User: The target is an RNA-binding protein from Achromobacter.

Target sequence: MAALLINQVEDTTSDEEVRAFLVKYGFPAPDGVKRVPSEGDRPAVLVTFDGVTEPELQALLPRIHQMFWKNHTISALVMRAPIE

Starting antibody Fv, numbered sequentially along each chain: VH: QVQLVQSGAEVKKPGSSVKVSCKASGGSFSTSNINWVRQAPGQGLEWMGGIQVVTGKTNYAQKFQGRVTITADKSTSTAYMELSSLRSEDTAVYYCAREEILGPGSPEVMAVWGQGTTVTVSS VL: QSVLTQPPSASGTPGQRVTISCSGSSSNKSIFTFNWYQQLPGTAPKLLIYDDNKRPSGVPDRFSGSKSGTSASLAISGLQSEDEADYYCAALDVSLAAWVFGGGIKLTVL

A model of the two together, with the target as the first chain:
């Protein structure tokens, strides 16, 4: 299971807004959105995609990486999703 | 320049299936989203579904769920749409369209269209 | 549901400004941006406006788009005979990840 960590997403930005953003820029619909505890005032979200591999998600990353969105220049990283 | 070239016209009997191809040239096929849109004679445009090529994930309009299958072959840069259990109301021109991001901060839009494939379902 | 409504026809004379409307449902909060397509008879749709008000390369600046709430408008200034075509608004419904088209409007240039 692959995940996308998106930095600089304010806590006031809803999960629905995060999902809408990713769908607008051609990502598959997310299967999960979580708020990630962050040090200081750098809020982030972790977005999970069932059945998507890390290389596949990496190929999509340029669609949003370093984009100005909701008052921030966001950055995104592909990572392995935690196993629960 | 990105181009989408579709397979030729088809005449089909009710109850059969049709599979239309859409070959991309120019640009990157493997990271594109390909959509299928149809237009019955004298009618408007109707989205059928789409595929994100890199992941193979598909999404279909509810009206076509269960009858439409959209696939892609990265090795030939070709997308396919198969519509089964054909009826006379499926007579239409079928278009493929590729999404693009045309400017910084702008969302995806169906910017590049194939020439269309006429499918006639005749009893 | 995500329905985009357009009047069935409009007309104008050469040189006039014509405005073509597209209404979304006020209850649908999953549509955020509008695109516009021109379709000449017997041809594939051509992207005319994207992201509410932006023109792709090659589209004259006499075509302009705007958005107000859940509605969108396409304006054509300096109307020309070649503008006689069908015009469709379109949007991505982000909750369904599905494209939606308006019913189309036939523009006649008299």
């Amino acid at each position: 299971m692959a995940a996308l960590l998106i930095n600089q997403v304010e806590d006031t930005t809803s999960d629905e807004e995060v999902r809408a953003f990713l769908v607008k820029y051609g990502f598959p619909a997310p299967d999960g959105v979580k708020r990630v505890p962050s040090e200081g005032d750098r809020p982030a979200v972790l977005v999970t995609f069932d059945g998507v591999t890390e290389p596949e998600l990496q190929a999509l990353l340029p669609r949003i990486h370093q984009m100005f969105w909701k008052n921030h220049t966001i950055s995104a990283l592909v990572m392995r999703a935690p196993i629960e | 320049q990105v181009q989408l070239v579709q397979s030729g016209a088809e005449v089909k009997k009710p109850g059969s299936s049709v599979k239309v191809s859409c070959k991309a040239s120019g640009g990157s096929f493997s990271t594109s989203n390909i959509n299928w849109v149809r237009q019955a004679p004298g009618q408007g445009l109707e989205w059928m579904g789409g595929i994100q090529v890199v992941t193979g994930k598909t999404n279909y309009a509810q009206k076509f769920q269960g009858r439409v299958t959209i696939t892609a072959d990265k090795s030939t840069s070709t997308a396919y749409m198969e519509l089964s259990s054909l009826r006379s109301e499926d007579t239409a021109v079928y278009y493929c369209a590729r999404e693009e991001i045309l400017g910084p901060g702008s969302p995806e839009v169906m910017a590049v269209w194939g020439q269309g494939t006429t499918v006639t379902v005749s009893s | 549901q995500s329905v985009l409504t357009q009047p069935p026809s409009a007309s104008g004379t050469p040189g006039q400004r014509v405005t073509i409307s597209c209404s979304g449902s006020s209850s649908n909060k999953s549509i955020f941006t509008f695109n516009w397509y021109q379709q000449l008879p017997g041809t594939a749709p051509k992207l005319l406006i994207y992201d509410d008000n932006k023109r792709p390369s090659g589209v004259p600046d006499r075509f302009s788009g705007s958005k107000s709430g859940t509605s969108a408008s396409l304006a054509i200034s300096g109307l020309q005979s070649e503008d006689e075509a069908d015009y469709y608004c379109a949007a991505l419904d982000v909750s369904l990840a599905a494209w939606v088209f308006g019913g189309g409007i036939k523009l006649t240039v008299l």

Expert: All structures and binding outcomes here are computed predictions, not measurements.

User: The first trial is heavy N33D. Heavy Asn33 hydrogen-bonds to the backbone of target Gly26. Briefly, what does the edit do to binding?

Expert: It greatly impairs predicted binding, so the starting design remains the reference, the best design so far. The variant has no reliable pose to explain the loss, though a short, negatively charged side chain may sit poorly beside that stretch of backbone.

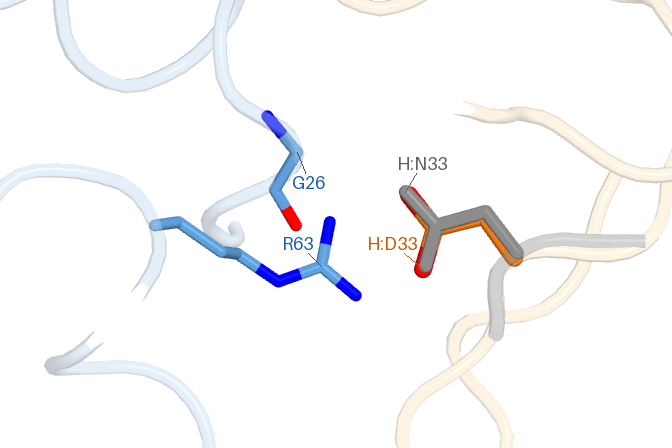
Heavy N33D is laid onto the earlier pose near target Gly26 and Arg63, with the old side chain gray, the new one orange and target residues blue. Dashes in these pictures mark polar contacts in a single prediction; a bond that most other predictions lack is treated as absent in the text.

User: Light Ala97 only grazes target Val23. Could you say whether light A97W is a favourable edit?

Expert: No, it is predicted to be unfavourable, and the reference stands. The variant cannot be placed on the target with confidence, so it is only a guess that tryptophan is too bulky here.

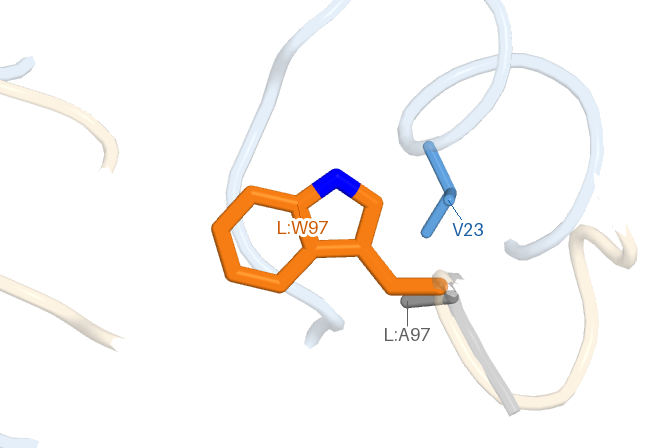
Light A97W is shown beside target Val23.

User: In CDR-H2, heavy Val54 rests against target Glu56 and Leu60, and heavy Thr55 against target Val52 and Glu56. Does a variant with heavy V54I and T55Y outperform the reference?

Expert: No, it underperforms by a wide margin in the predictions, and neither edit is kept. No dependable pose emerges. Enlarging two neighbours at once may crowd the loop against the target, but neither can be blamed alone.

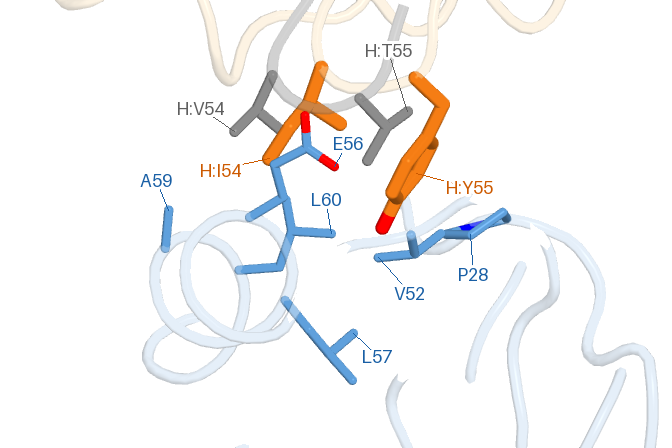
Heavy V54I and T55Y are shown with target Pro28, Val52, Glu56 and Leu60.

User: The backbone of heavy Gly105 hydrogen-bonds to target Tyr25. Does heavy G105Y give better affinity than the reference has?

Expert: No, predicted affinity is about equal, so glycine stays. The tyrosine lies against target Arg63 and Met67 and hydrogen-bonds to the backbone of target His65. However, the original bond goes, heavy Asn33 loses its bond to target Gly26, and heavy Glu108 loses its backbone bond to target Lys24 and its packing against Tyr25. Gains and losses seem to cancel.

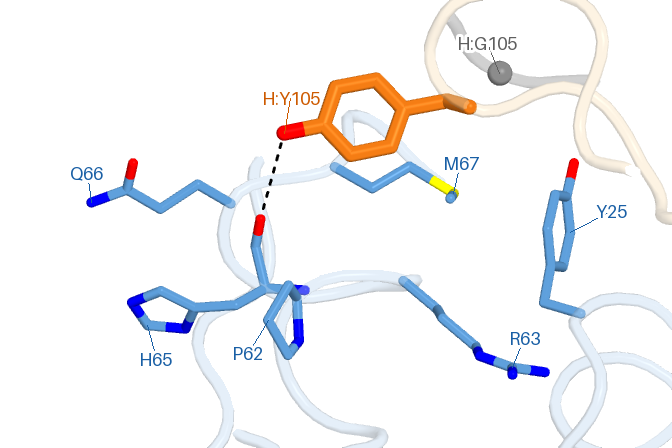
Heavy G105Y is shown with target Tyr25, Arg63, His65 and Met67.

User: Heavy Glu108, in CDR-H3, shares a backbone hydrogen bond with target Lys24, touches target Tyr25 and Gly26, and forms a salt bridge with target Arg63. If heavy E108M were made, would binding suffer?

Expert: No, predicted binding would actually improve, and this variant becomes the reference. Methionine keeps the backbone bond and the packing, although the salt bridge disappears, as does the bond from heavy Asn33 to target Gly26. A flexible, nonpolar side chain may suit this spot because it avoids the cost of stripping water from a charge.

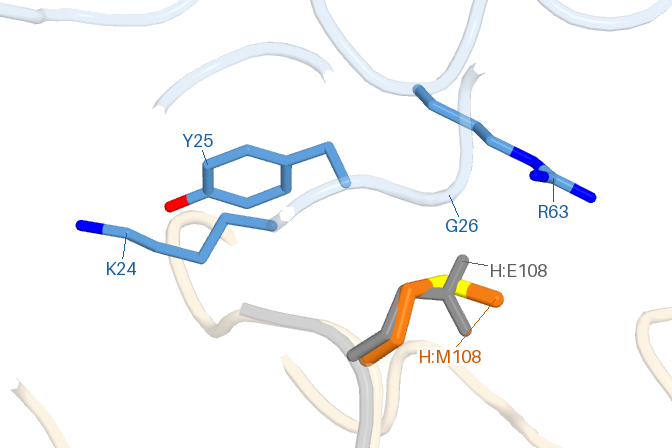
Heavy E108M is shown with target Lys24, Tyr25, Gly26 and Arg63.

User: Heavy Ile101 leans on target Arg63, while light Trp99 has no lasting contact with the target. Briefly, how do heavy I101V and light W99R together affect binding?

Expert: They have no appreciable predicted effect and are not carried forward. Neither new residue holds a contact with the target. Elsewhere, heavy Met108 reaches target Arg63, light Phe32 reaches target Ala20, and light Leu92 replaces light Val94 against target Lys24. These adjustments may make up for the lost isoleucine contact.

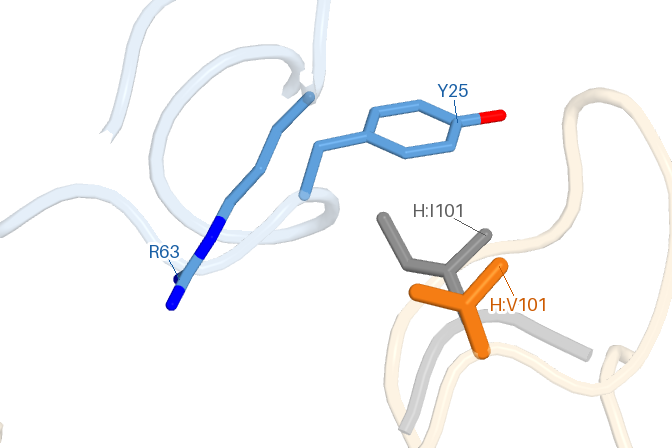
Heavy I101V is shown with target Tyr25 and Arg63.

User: Light Phe32, in CDR-L1, lies against target Lys24. Is light F32D favourable for binding?

Expert: Yes, it is predicted to be strongly favourable, and it joins heavy E108M in the reference. The aspartate forms a salt bridge with target Lys24, and heavy Pro107 gains packing against target Tyr25. The likely reason is that a carboxylate complements the lysine's positive charge better than an aromatic ring does.

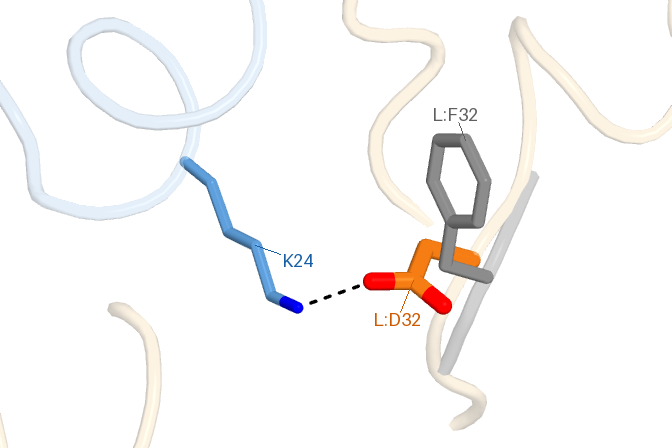
Light F32D is shown beside target Lys24.

User: Heavy Thr55 touches target Val52 and Glu56, and heavy Ser106 just brushes target Tyr25. Does a variant with heavy T55H and S106Y outperform the reference?

Expert: No, it is predicted to underperform, so both edits are dropped. The histidine keeps the threonine's contacts and adds target Pro28, which heavy Lys57 no longer touches. The tyrosine hardly meets target Tyr25, and light Val94 picks up target Val23. Histidine may be displacing a useful neighbour, but the effects of the two edits cannot be separated.

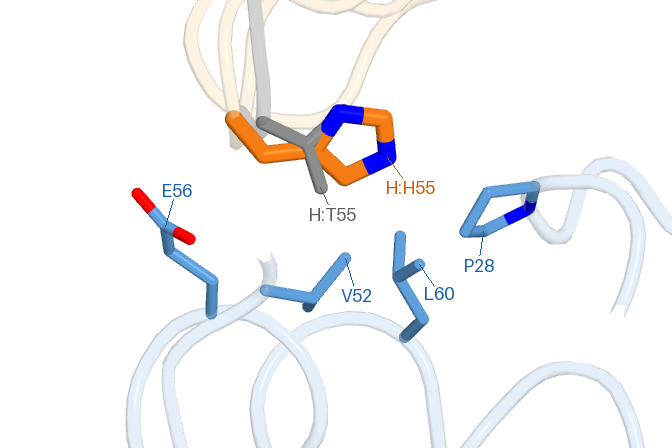
Heavy T55H is shown with target Pro28, Val52, Glu56 and Leu60.

User: Heavy Val54 sits against target Glu56 and Leu60, and heavy Thr55 against target Val52 and Glu56. Do heavy V54L and T55S give better affinity?

Expert: No, computed affinity is about equal, and the reference is unchanged. Leucine keeps both of the valine's partners, serine only skims target Pro28 and Val52, and heavy Lys57 gains a salt bridge with target Asp31. The loop seems to tolerate an aliphatic residue followed by a small one.

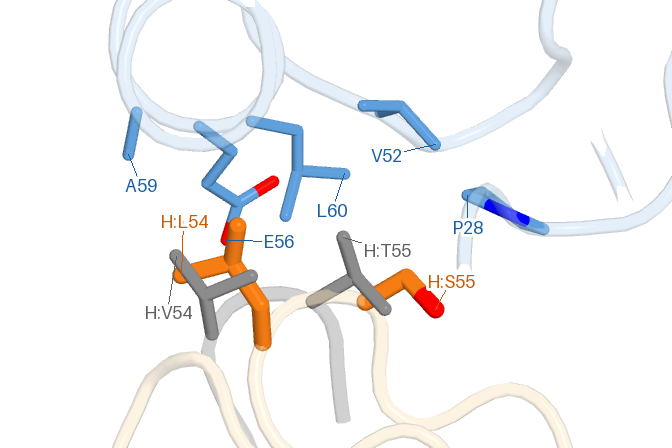
Heavy V54L and T55S are shown with target Pro28, Val52, Glu56 and Leu60.

User: Heavy Asn33 now scarcely reaches target Gly26 and Arg63, and light Val94 contacts target Ala20 and Lys24. If heavy N33E and light V94T were made, would binding suffer?

Expert: No, modelled binding would improve, and both edits enter the reference. The glutamate forms a salt bridge with target Arg63, perhaps through reach that aspartate lacks. The threonine, similar in shape to valine, keeps its contacts and adds target Val23. Either edit could account for the gain.

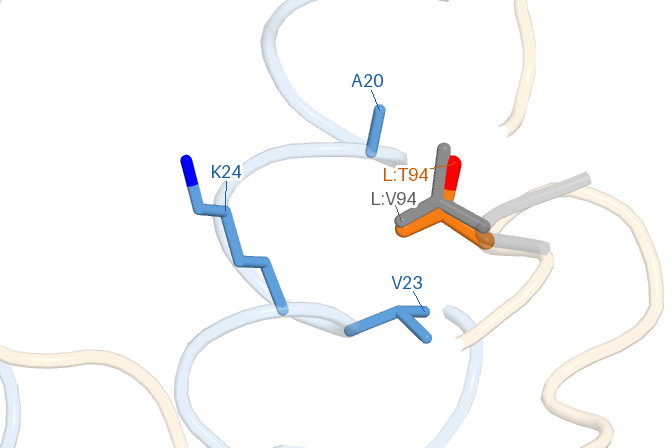
Light V94T is shown with target Ala20, Val23 and Lys24.

User: Heavy Met108 has its backbone bond to target Lys24 and nestles against target Tyr25, Gly26 and Arg63. Briefly, what does heavy M108W do to binding?

Expert: It severely impairs predicted binding, so methionine stays. Tryptophan touches the same three residues, but a hydrogen bond to the backbone of target Tyr25 replaces the one to Lys24. The large, rigid ring probably shifts the loop out of its backbone pairing.

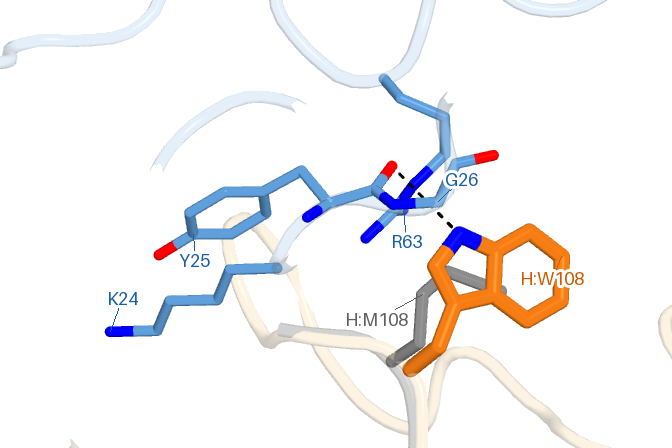
Heavy M108W is shown with target Lys24, Tyr25, Gly26 and Arg63.

User: Light Leu92, in CDR-L3, rests on Val23 in a target helix. Could you say whether light L92Y is favourable?

Expert: No, it is computed to be highly unfavourable, and leucine is retained. The pose is too uncertain to show new contacts. A longer aromatic side chain with a polar tip may not fit where leucine meets the small, nonpolar valine.

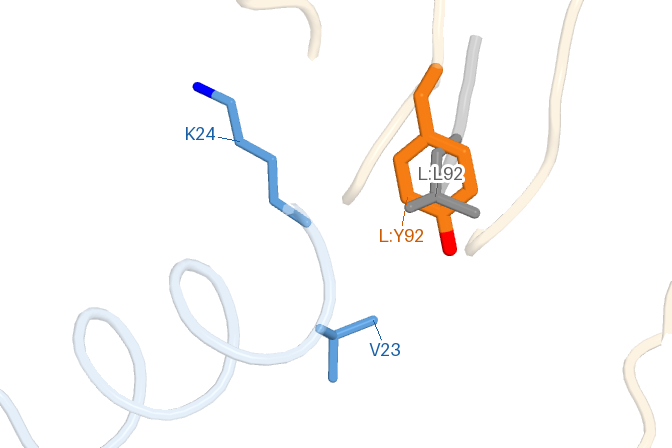
Light L92Y is shown with target Val23 and Lys24.

User: Heavy Ser106 makes only glancing contact with target Tyr25. Does the heavy S106V variant outperform the reference?

Expert: No, they are predicted to perform alike, so serine stays. Valine touches that tyrosine just as lightly, while light Thr33 gains a hydrogen bond to target Lys24 without evident benefit. The side chain at heavy position 106 probably contributes little to the interface.

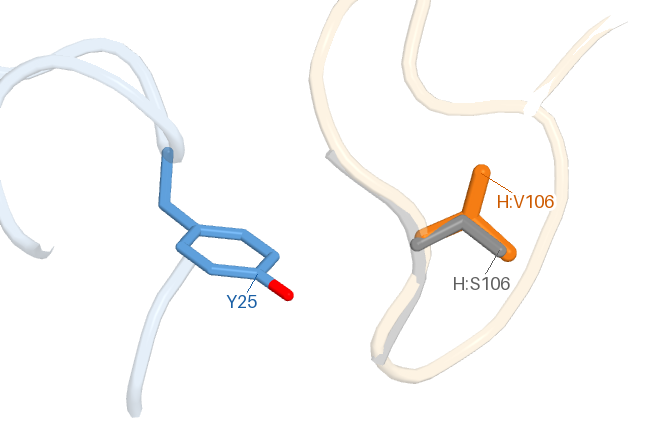
Heavy S106V is shown beside target Tyr25.

User: Heavy Val54 packs against target Glu56 and Leu60, and heavy Pro107 against target Lys24 and Tyr25. Do heavy V54N and P107M give better affinity than the reference has?

Expert: No, expected affinity is far poorer, and neither is kept. Asparagine hydrogen-bonds to the backbone of target Glu56 but gives up the valine's packing. Methionine holds only target Lys24, and light Thr94 loses target Val23. Both the lost nonpolar contact and a looser loop without proline are plausible causes.

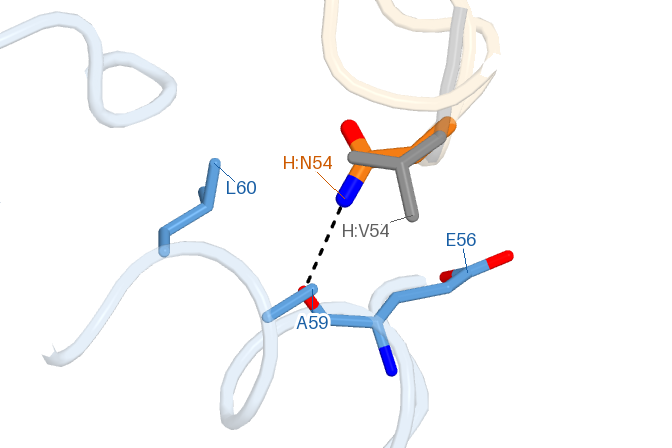
Heavy V54N is shown with target Glu56, Ala59 and Leu60.

User: Heavy Glu33 forms a salt bridge with target Arg63. If heavy E33T were made, would binding suffer?

Expert: No, predicted binding would hold steady, and the reference keeps glutamate. Threonine makes no persistent target contact, so the salt bridge appears dispensable. The earlier paired gain may therefore owe more to light V94T, or to removing the asparagine.

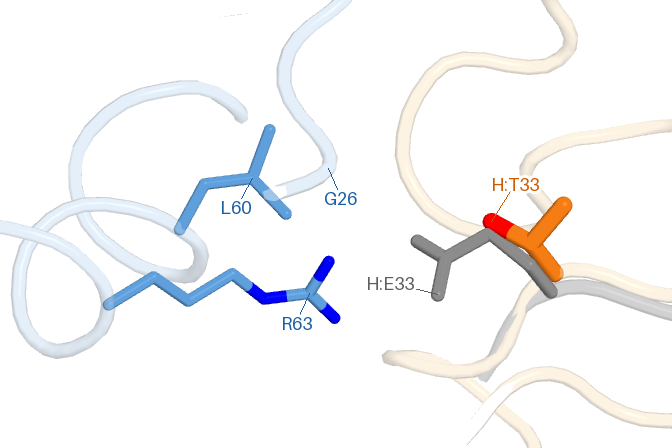
Heavy E33T is shown with target Gly26, Leu60 and Arg63.

User: Which design is best overall?

Expert: It is the current reference, carrying heavy N33E and E108M with light F32D and V94T. It is predicted to bind far better than the start, with a confidently modelled interface.

Final sequence: VH: QVQLVQSGAEVKKPGSSVKVSCKASGGSFSTSEINWVRQAPGQGLEWMGGIQVVTGKTNYAQKFQGRVTITADKSTSTAYMELSSLRSEDTAVYYCAREEILGPGSPMVMAVWGQGTTVTVSS VL: QSVLTQPPSASGTPGQRVTISCSGSSSNKSIDTFNWYQQLPGTAPKLLIYDDNKRPSGVPDRFSGSKSGTSASLAISGLQSEDEADYYCAALDTSLAAWVFGGGIKLTVL

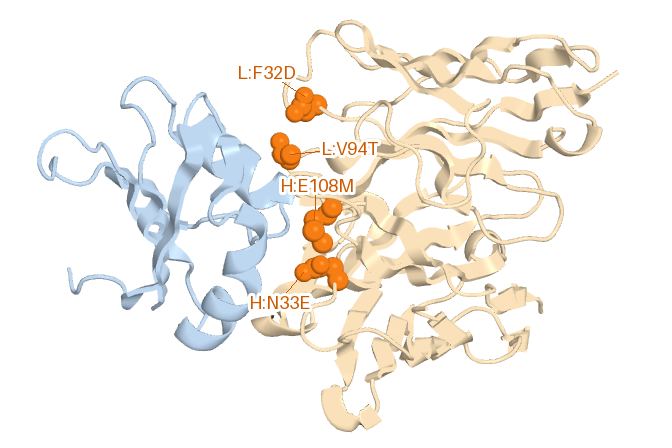
The final complex is shown with the target pale blue, the binder pale orange and the side chains that differ from the start as orange spheres.

User: What does this target want from a binder?

Expert: The predictions most clearly favour aspartate at light position 32, paired with target Lys24, and a flexible, nonpolar methionine at heavy position 108, covering target Tyr25 and Gly26 while keeping the backbone bond to Lys24. Target Arg63, by contrast, does not seem to need a charged partner.

Around these, the predictions favour modestly sized side chains: light Leu92 on target Val23, light Thr94 along the same helix, heavy Pro107 on target Lys24 and Tyr25, and an aliphatic residue at heavy position 54 against target Leu60, with a small neighbour at 55. Heavy Thr31, Gln52 and Lys57 add modelled hydrogen bonds, though no trial varies them.

The predictions argue against aspartate at heavy position 33 and large aromatics at heavy 108, light 92 or light 97. Bulky rings at heavy 55, asparagine at heavy 54 and methionine at heavy 107 also look risky, although that evidence comes only from paired edits.